# Side-chain swaps in a nanobody against 3-hydroxybutyryl-CoA dehydrogenase

The target is 3-hydroxybutyryl-CoA dehydrogenase, possibly a single domain of it: MGPFELNDAVGIDIGFNVFKTLYEGYKDPKFRPPLLMEKMVQAGDLGKKTGKGWYDYTSGEKKPRKDLNL

The starting binder is this nanobody, numbered sequentially along its chain: QVQLQESGGGLVQPGGSLRLSCAASGFTGYPLGAGWFRQAPGKEREFVAASIPLVGITNYADSVKGRFTISTDNAKNTVYLQMNSLNSGDTAVYYCAAQKKFSIHPDDERKYDYWGQGTQVTVSS

Computed backbone of the complex, before any changes:
Amino acid sequence: MGPFELNDAVGIDIGFNVFKTLYEGYKDPKFRPPLLMEKMVQAGDLGKKTGKGWYDYTSGEKKPRKDLNL
Amino acid sequence: QVQLQESGGGLVQPGGSLRLSCAASGFTGYPLGAGWFRQAPGKEREFVAASIPLVGITNYADSVKGRFTISTDNAKNTVYLQMNSLNSGDTAVYYCAAQKKFSIHPDDERKYDYWGQGTQVTVSS
């Protein structure tokens, strides 16, 4: 299971908060949440639980998202 | 009911290797962070290693860096500790621990909500 698939399973909102907490605690730029992750949270694309995250699960299978510039 | 179960402990000669496993059950998801702690007879429990798989972070106590490797199998909700080049100072009961609420201090045992019963590792002649 890759890092994007894990993030979808856990929840993108949860992953975003983990990055923010690390960034705020350490002030290290490597922990800054990716902009796309923030945009996905704002759009409600929170992973498997919502049907879309880094991947598309709406078919019942993990599929690439064609509407992301990845 | 969340439960953590360690396995893989035992008796090993100096310079040897062991792989500890920690199987998590009762979770409906993935733990945000997992760690290993150890306690030698007559000593305080000490941090060994921690992993935050979601962000790809691992941390190690100075005494085990380069010899121990923490890893996870997120599909099985299992955390491993590969221990190489063991010496007598590594003799201890090893505890697996997991965070319910994320913390930036993986070496702080007070930030771990779930604990296993421990598995004995003995390094002896």

All structures and binding effects described here are computed predictions; nothing has been measured.

## 1. P106Y

Is P106Y, in the binder's CDR3, predicted to harm or help the complex? It helps. The starting nanobody has no reliably modelled position on the target, whereas this variant docks with its new tyrosine grazing the target's Y26. So light a contact hardly explains the gain, and removing proline's constraint on the backbone may also matter. P106Y is carried forward in the reference, meaning the best design so far.

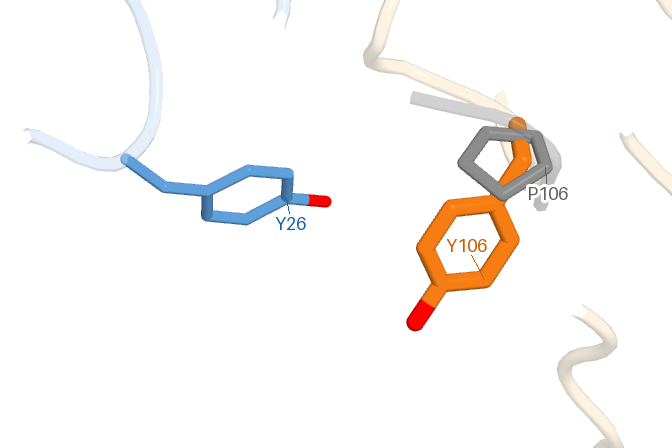
P106Y beside the target's Y26, with the old side chain in gray, the new one in orange and target residues in blue. These views use one predicted model apiece and draw its polar contacts as dashes; a bond that most other predictions lack is treated as absent in the text.

## 2. L54R and F102S

Does a variant with L54R in CDR2 and F102S in CDR3 retain, exceed or fall short of the reference's predicted binding? It falls far short. In the reference, L54 lies against the target's L6, N7, G15 and V18, while F102 covers V18, T21 and L22. The variant cannot be placed reliably. Putting a charge and a small polar group on this largely nonpolar helical surface could explain that, though either swap might be responsible. Both are dropped.

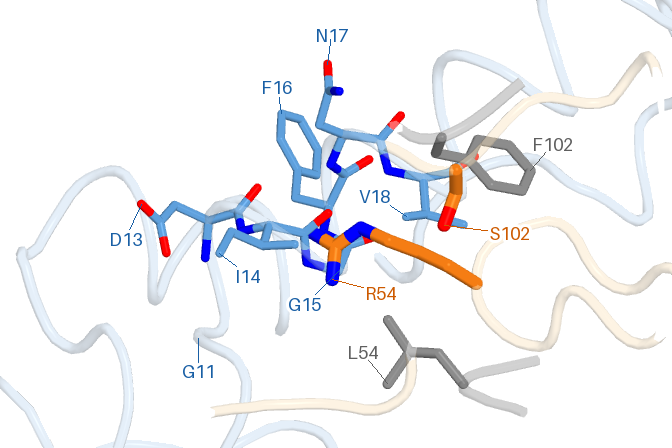
L54R and F102S, laid onto the earlier design's pose, near target residues including I14, G15, N17 and V18.

## 3. Y30F, P53I and L54M

Say we put Y30F into CDR1, and P53I and L54M into CDR2: is the prediction a gain, a loss or no real change? A loss. The reference's Y30 rests on the target's L6, A9 and V10, with P53 brushing L6 and L54 also against it. All three replacements are hydrophobic, yet the docking becomes uncertain. Shape or loop conformation may therefore matter as well as greasiness. The reference stays.

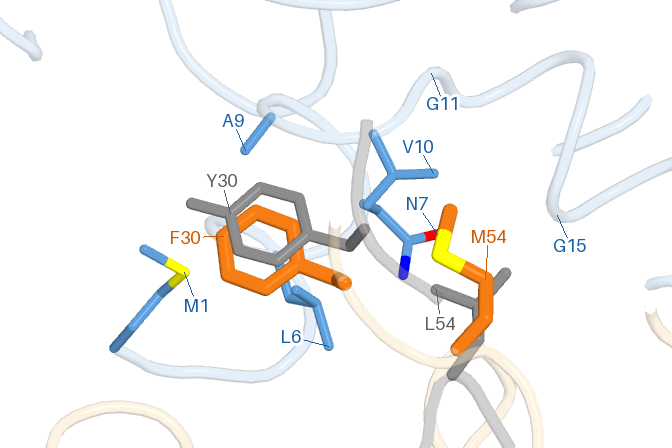
L54M and Y30F with target residues including L6, N7, A9 and V10.

## 4. L54N and Y106L

Are L54N and Y106L together expected to hurt or help binding? They hurt badly. The binder loses both the leucine that meets the target's L6, N7, G15 and V18 and the ring that grazes Y26, and no dependable complex emerges. Asparagine is close to leucine in size, but its amide needs hydrogen-bond partners that this patch may not supply. The pairing leaves that unproven, and neither swap is kept.

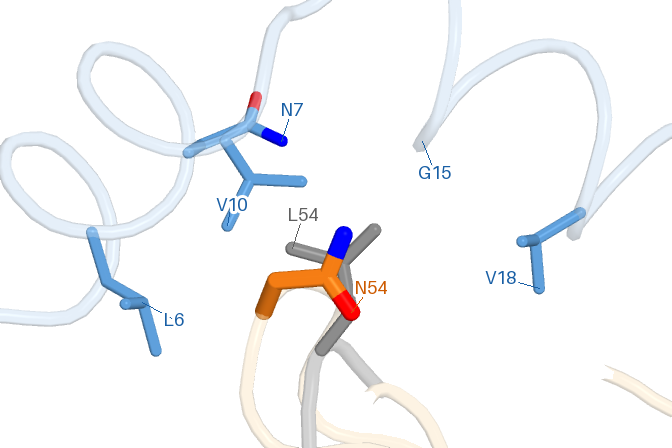
L54N among the target's L6, N7, V10, G15 and V18.

## 5. Y30F

With Y30F alone, does the modelled binding match, exceed or fall short of the reference? It roughly matches it. Without its hydroxyl, residue 30 no longer holds steadily to the target's L6, A9 and V10, but the binder's neighboring P31 moves against V10, perhaps compensating. This suggests that the loss in variant 3 involved P53I or L54M. The reference keeps its tyrosine.

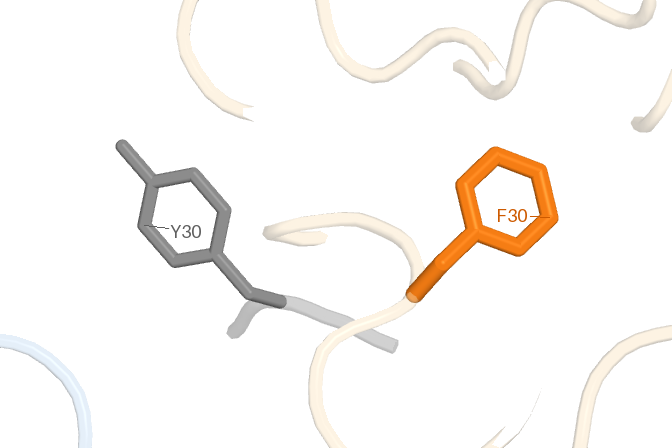
Y30F, with the old binder laid onto the new pose and no target residue close enough to draw.

## 6. Y30F, P53N and I104V

Suppose we combine Y30F with P53N and the CDR3 swap I104V: gain, loss or no real change in predicted binding? A loss. In the reference, I104 spans the target's T21, L22, G25 and Y26, and P53 just reaches L6. The variant has no trustworthy docking. Since Y30F was neutral alone, suspicion falls on the shorter valine, the loss of proline's stiffness in CDR2, or both. All three swaps are discarded.

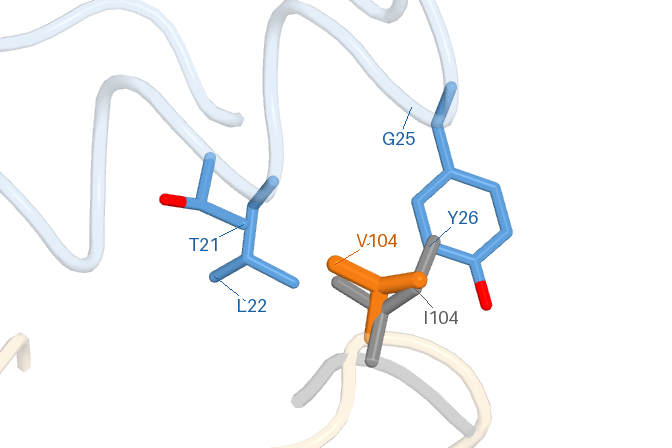
I104V next to the target's T21, L22, G25 and Y26.

## 7. I52L, I57R and D107Y

Is the set of I52L and I57R in CDR2 with D107Y in CDR3 predicted to be harmful or helpful? Very harmful. Beforehand, I52 skims the target's V18 and L22, I57 leans on the target's F31, and D107 has no lasting contact. Afterward, the binder's position is unresolved. Altered branching at 52, a new charge at 57 and a lost charge at 107 cannot be told apart here, and the reference stands.

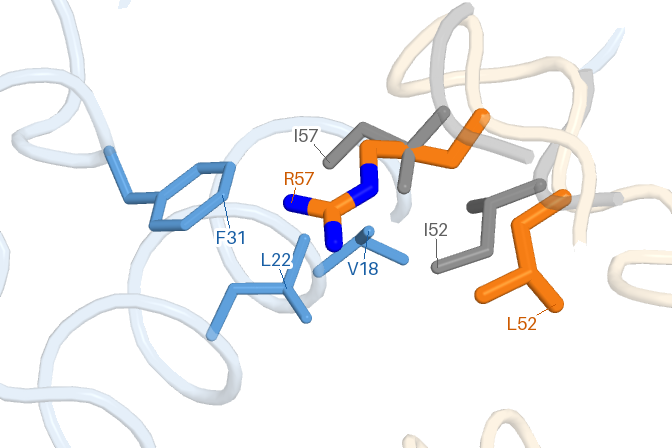
I57R and I52L with the target's V18, L22 and F31.

## 8. Y106T

Does Y106T retain, exceed or fall short of the reference's computed binding? It retains it, more or less. Threonine gives up the faint contact with the target's Y26, while the binder's L32 gains one with V18. An aromatic ring at 106 thus seems dispensable at this stage, which fits the idea that variant 1 benefited from removing proline. With no clear gain, Y106 stays.

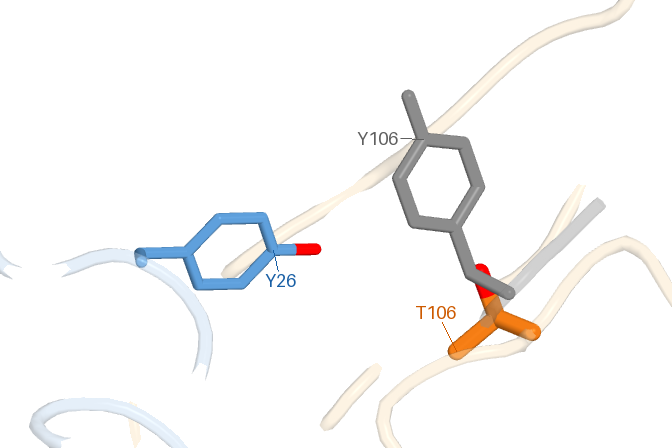
Y106T near the target's Y26.

## 9. I57P, F102L and I104T

Say we engineer I57P, F102L and I104T into the binder: is a gain, a loss or no real change expected? A large loss. I57 had been against the target's F31, and F102 and I104 together covered the helical stretch from V18 to Y26. No convincing complex remains. Leucine and threonine offer less nonpolar surface than the residues they replace, and proline may bend CDR2, so there are several plausible causes. None of these swaps is adopted.

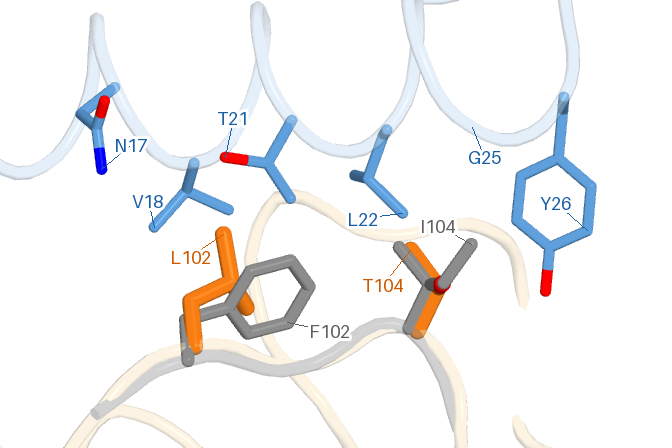
I104T and F102L, laid onto the earlier design's pose, by the target's N17, V18, T21, L22, G25 and Y26.

## 10. V55M and Y106M

Would V55M in CDR2 together with Y106M harm or help the predicted complex? They harm it severely. The reference's V55 nestles against the target's F19 and L22, and Y106 grazes Y26; the variant finds no settled position. Because position 106 tolerated threonine, V55M is the likelier cause, as a long methionine may not fit where compact valine does. It is not tested alone, however. The reference is unchanged.

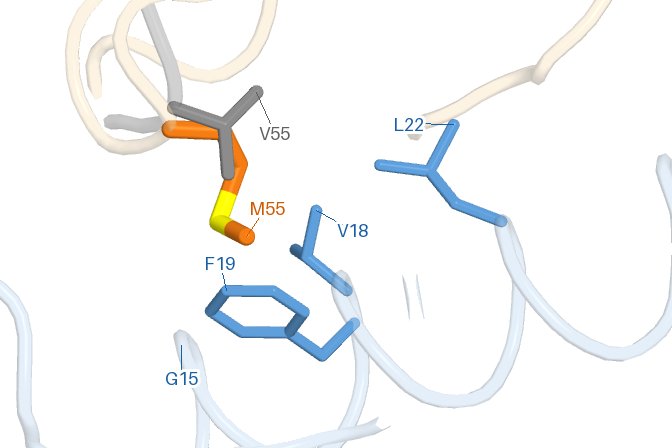
V55M facing the target's G15, V18, F19 and L22.

## 11. P31F

Does the CDR1 swap P31F leave predicted binding level with, above or below the reference? Above it. Neither the proline nor the phenylalanine holds a steady contact with the target. The new interaction is in CDR3, where the backbone of I104 forms a hydrogen bond to the target's Y26. The effect appears indirect, perhaps a shift in how the loops sit, and the contacts do not show its cause. P31F joins the reference.

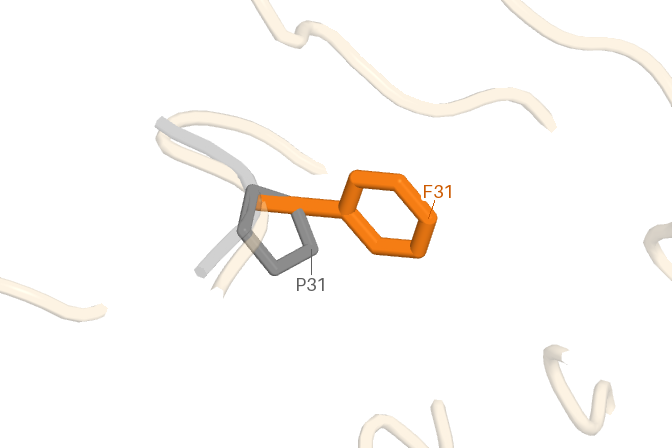
P31F, with no target residue near enough to be drawn.

## 12. A34L, I52L and I57R

Suppose we add A34L in CDR1 along with I52L and I57R: gain, loss or no real change in modelled binding? A loss, although the contacts look attractive. L52 sits firmly on the target's L22, where I52 only skimmed V18 and L22. R57 keeps the contact with the target's F31, lies along K30 and hydrogen-bonds to its backbone. The binder's Y106 settles on Y26, its L32 leaves I14, and residue 34 stays off the target. These changes do not readily explain the decline, and the swaps are set aside.

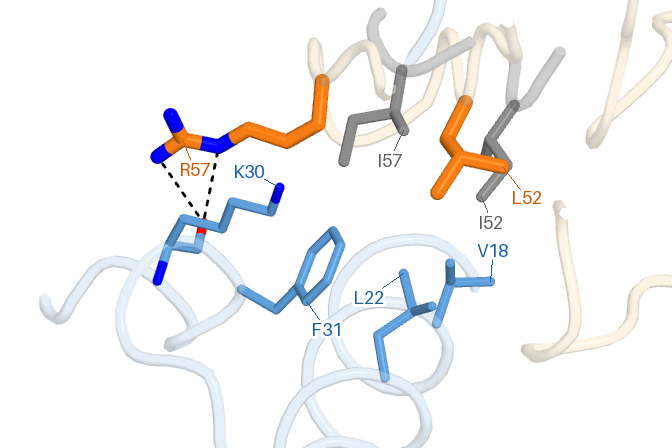
I57R and I52L with the target's V18, L22, K30 and F31.

## 13. I52L and I57R

Are I52L and I57R, without any other swap, predicted to be harmful or helpful? Strongly harmful. The reference's contacts from I52 to the target's V18 and L22, and from I57 to the target's F31, give way to an uncertain docking. This variant differs from variant 12 only in lacking A34L, so L34 seems to soften the damage, possibly by supporting the loops from within. The reference holds.

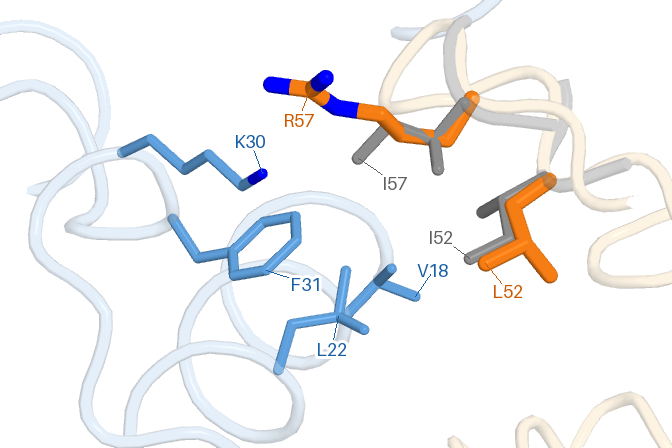
I57R and I52L near the target's V18, L22, K30 and F31.

## 14. D107R and K111E

Does a variant with D107R and K111E, both in CDR3, retain, exceed or fall short of the reference's expected binding? It exceeds it. Neither position makes lasting contact with the target before or after its charge is reversed. Elsewhere, the backbone of L54 gains a hydrogen bond to the target's N7, and Y106 rests more fully on Y26. The rearranged charges may favor a better loop shape, but neither swap can be credited alone. Both enter the reference.

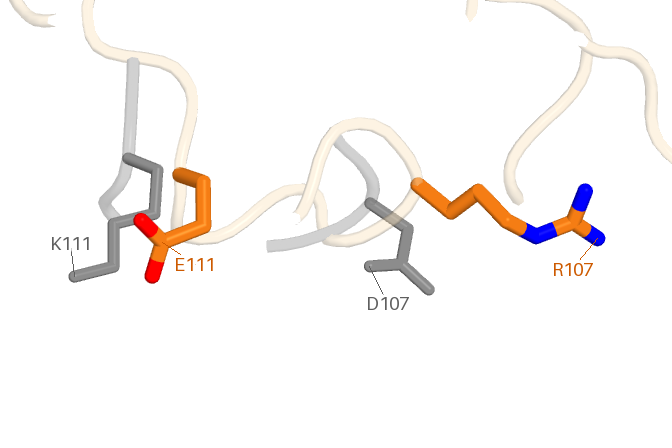
D107R and K111E, with no target residue within drawing range.

## 15. L54Y and Y106R

Say we introduce L54Y and Y106R: does the prediction show a gain, a loss or no real change? A large loss. L54 now lies against the target's L6, N7 and V10, with its backbone bonded to N7, and Y106 rests on Y26. The variant cannot be docked with confidence. Tyrosine may be too bulky at 54, and arginine may be a poor substitute for the ring at 106. Both swaps are left behind.

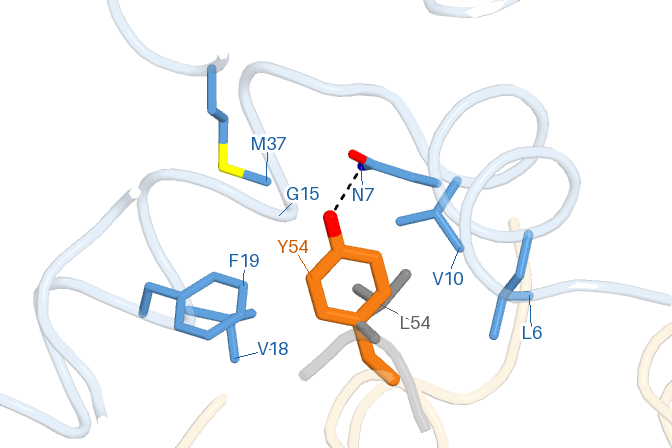
L54Y amid target residues including L6, N7, V10, G15 and V18.

## 16. A34L and I57R

Is A34L combined with I57R predicted to harm or help the complex? It helps. Where I57 met only the target's F31, arginine's long chain lies against both K30 and F31, and the residue hydrogen-bonds to the K30 backbone. L34 remains off the target, while the binder's L32 loses I14 and F102 loses T21. The contrast with variant 12 points to I52L as the earlier problem, though the reference has since acquired D107R and K111E. A34L and I57R are carried forward.

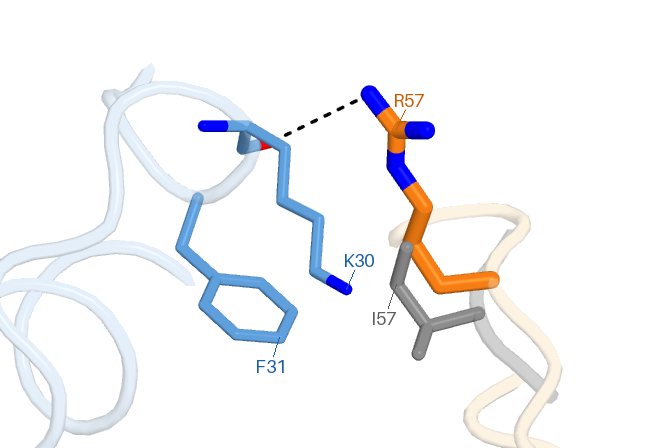
I57R beside the target's K30 and F31.

## 17. G56A, R57Q and I104L

With G56A and R57Q in CDR2 and I104L in CDR3, does predicted binding match, exceed or fall short of the reference? It exceeds it. Alanine's methyl group rests on the target's P3, which glycine only brushed. Q57 still lies against the target's K30 and F31 but lacks arginine's hydrogen bond, so that bond appears dispensable. L104 keeps T21, Y26 and the backbone hydrogen bond to Y26, giving up L22 and G25. Meanwhile, the binder's Y106 picks up L22 and F102 regains T21. The gain belongs to the three swaps as a set, and all are kept.

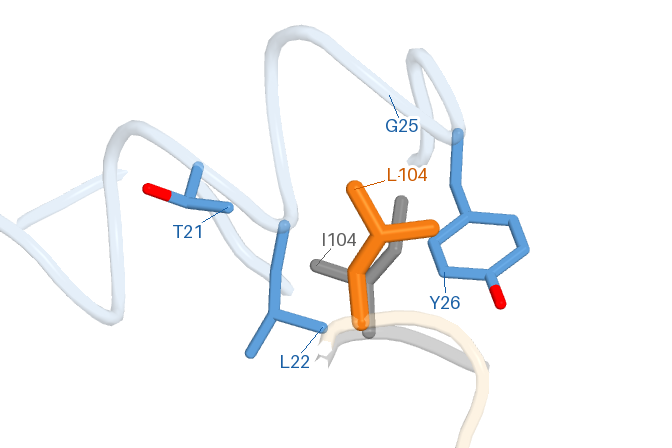
I104L by the target's T21, L22, G25 and Y26.

## What the predictions favor against this target

Variant 17 is the best design overall, with a confidently modelled interface and far better predicted binding than the start. It carries P31F, A34L, G56A, I57Q, I104L, P106Y, D107R and K111E.

Its sequence is: QVQLQESGGGLVQPGGSLRLSCAASGFTGYFLGLGWFRQAPGKEREFVAASIPLVAQTNYADSVKGRFTISTDNAKNTVYLQMNSLNSGDTAVYYCAAQKKFSLHYRDEREYDYWGQGTQVTVSS

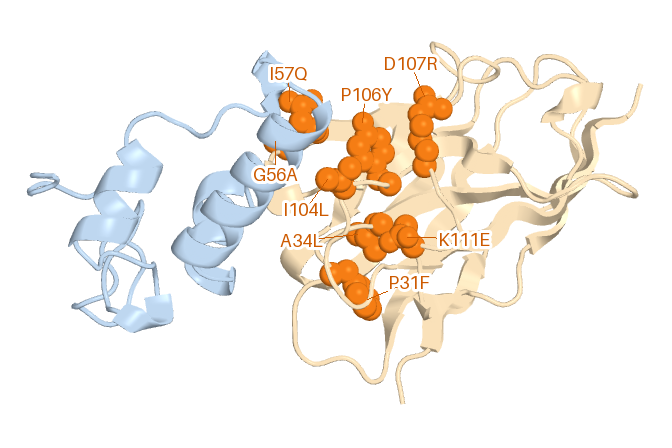
The whole final complex, with the target in pale blue, the binder in pale orange and side chains that differ from the start as orange spheres.

The predictions favor mostly nonpolar side chains fitted closely to the target's helices. At one end of the site, the binder's Y30 covers M1, L6, A9 and V10, framework N74 meets L6, and the small A56 meets P3. L54 sits against L6, N7 and V10 and hydrogen-bonds to N7 through its backbone.

In the middle, the target's L22 gathers the binder's I52, V55, F102 and Y106. Compact V55 also reaches the target's F19 and F31, while aromatic F102 covers V18 and T21. Farther along, the target's Y26 takes the Y106 ring and an aliphatic residue at 104, whose backbone supplies a hydrogen bond. Position 57 accommodates a long polar side chain, glutamine or arginine, lying along the target's K30 and F31.

The predictions argue against replacing I52, P53, L54, V55 or F102, even with other hydrophobic residues, and against shortening residue 104. Each such change appears only in variants with poorer predicted binding, though always alongside other swaps. Positions off the interface deserve attention too: the favored design has phenylalanine at 31, leucine at 34, arginine at 107 and glutamate at 111, none of which steadily touches the target.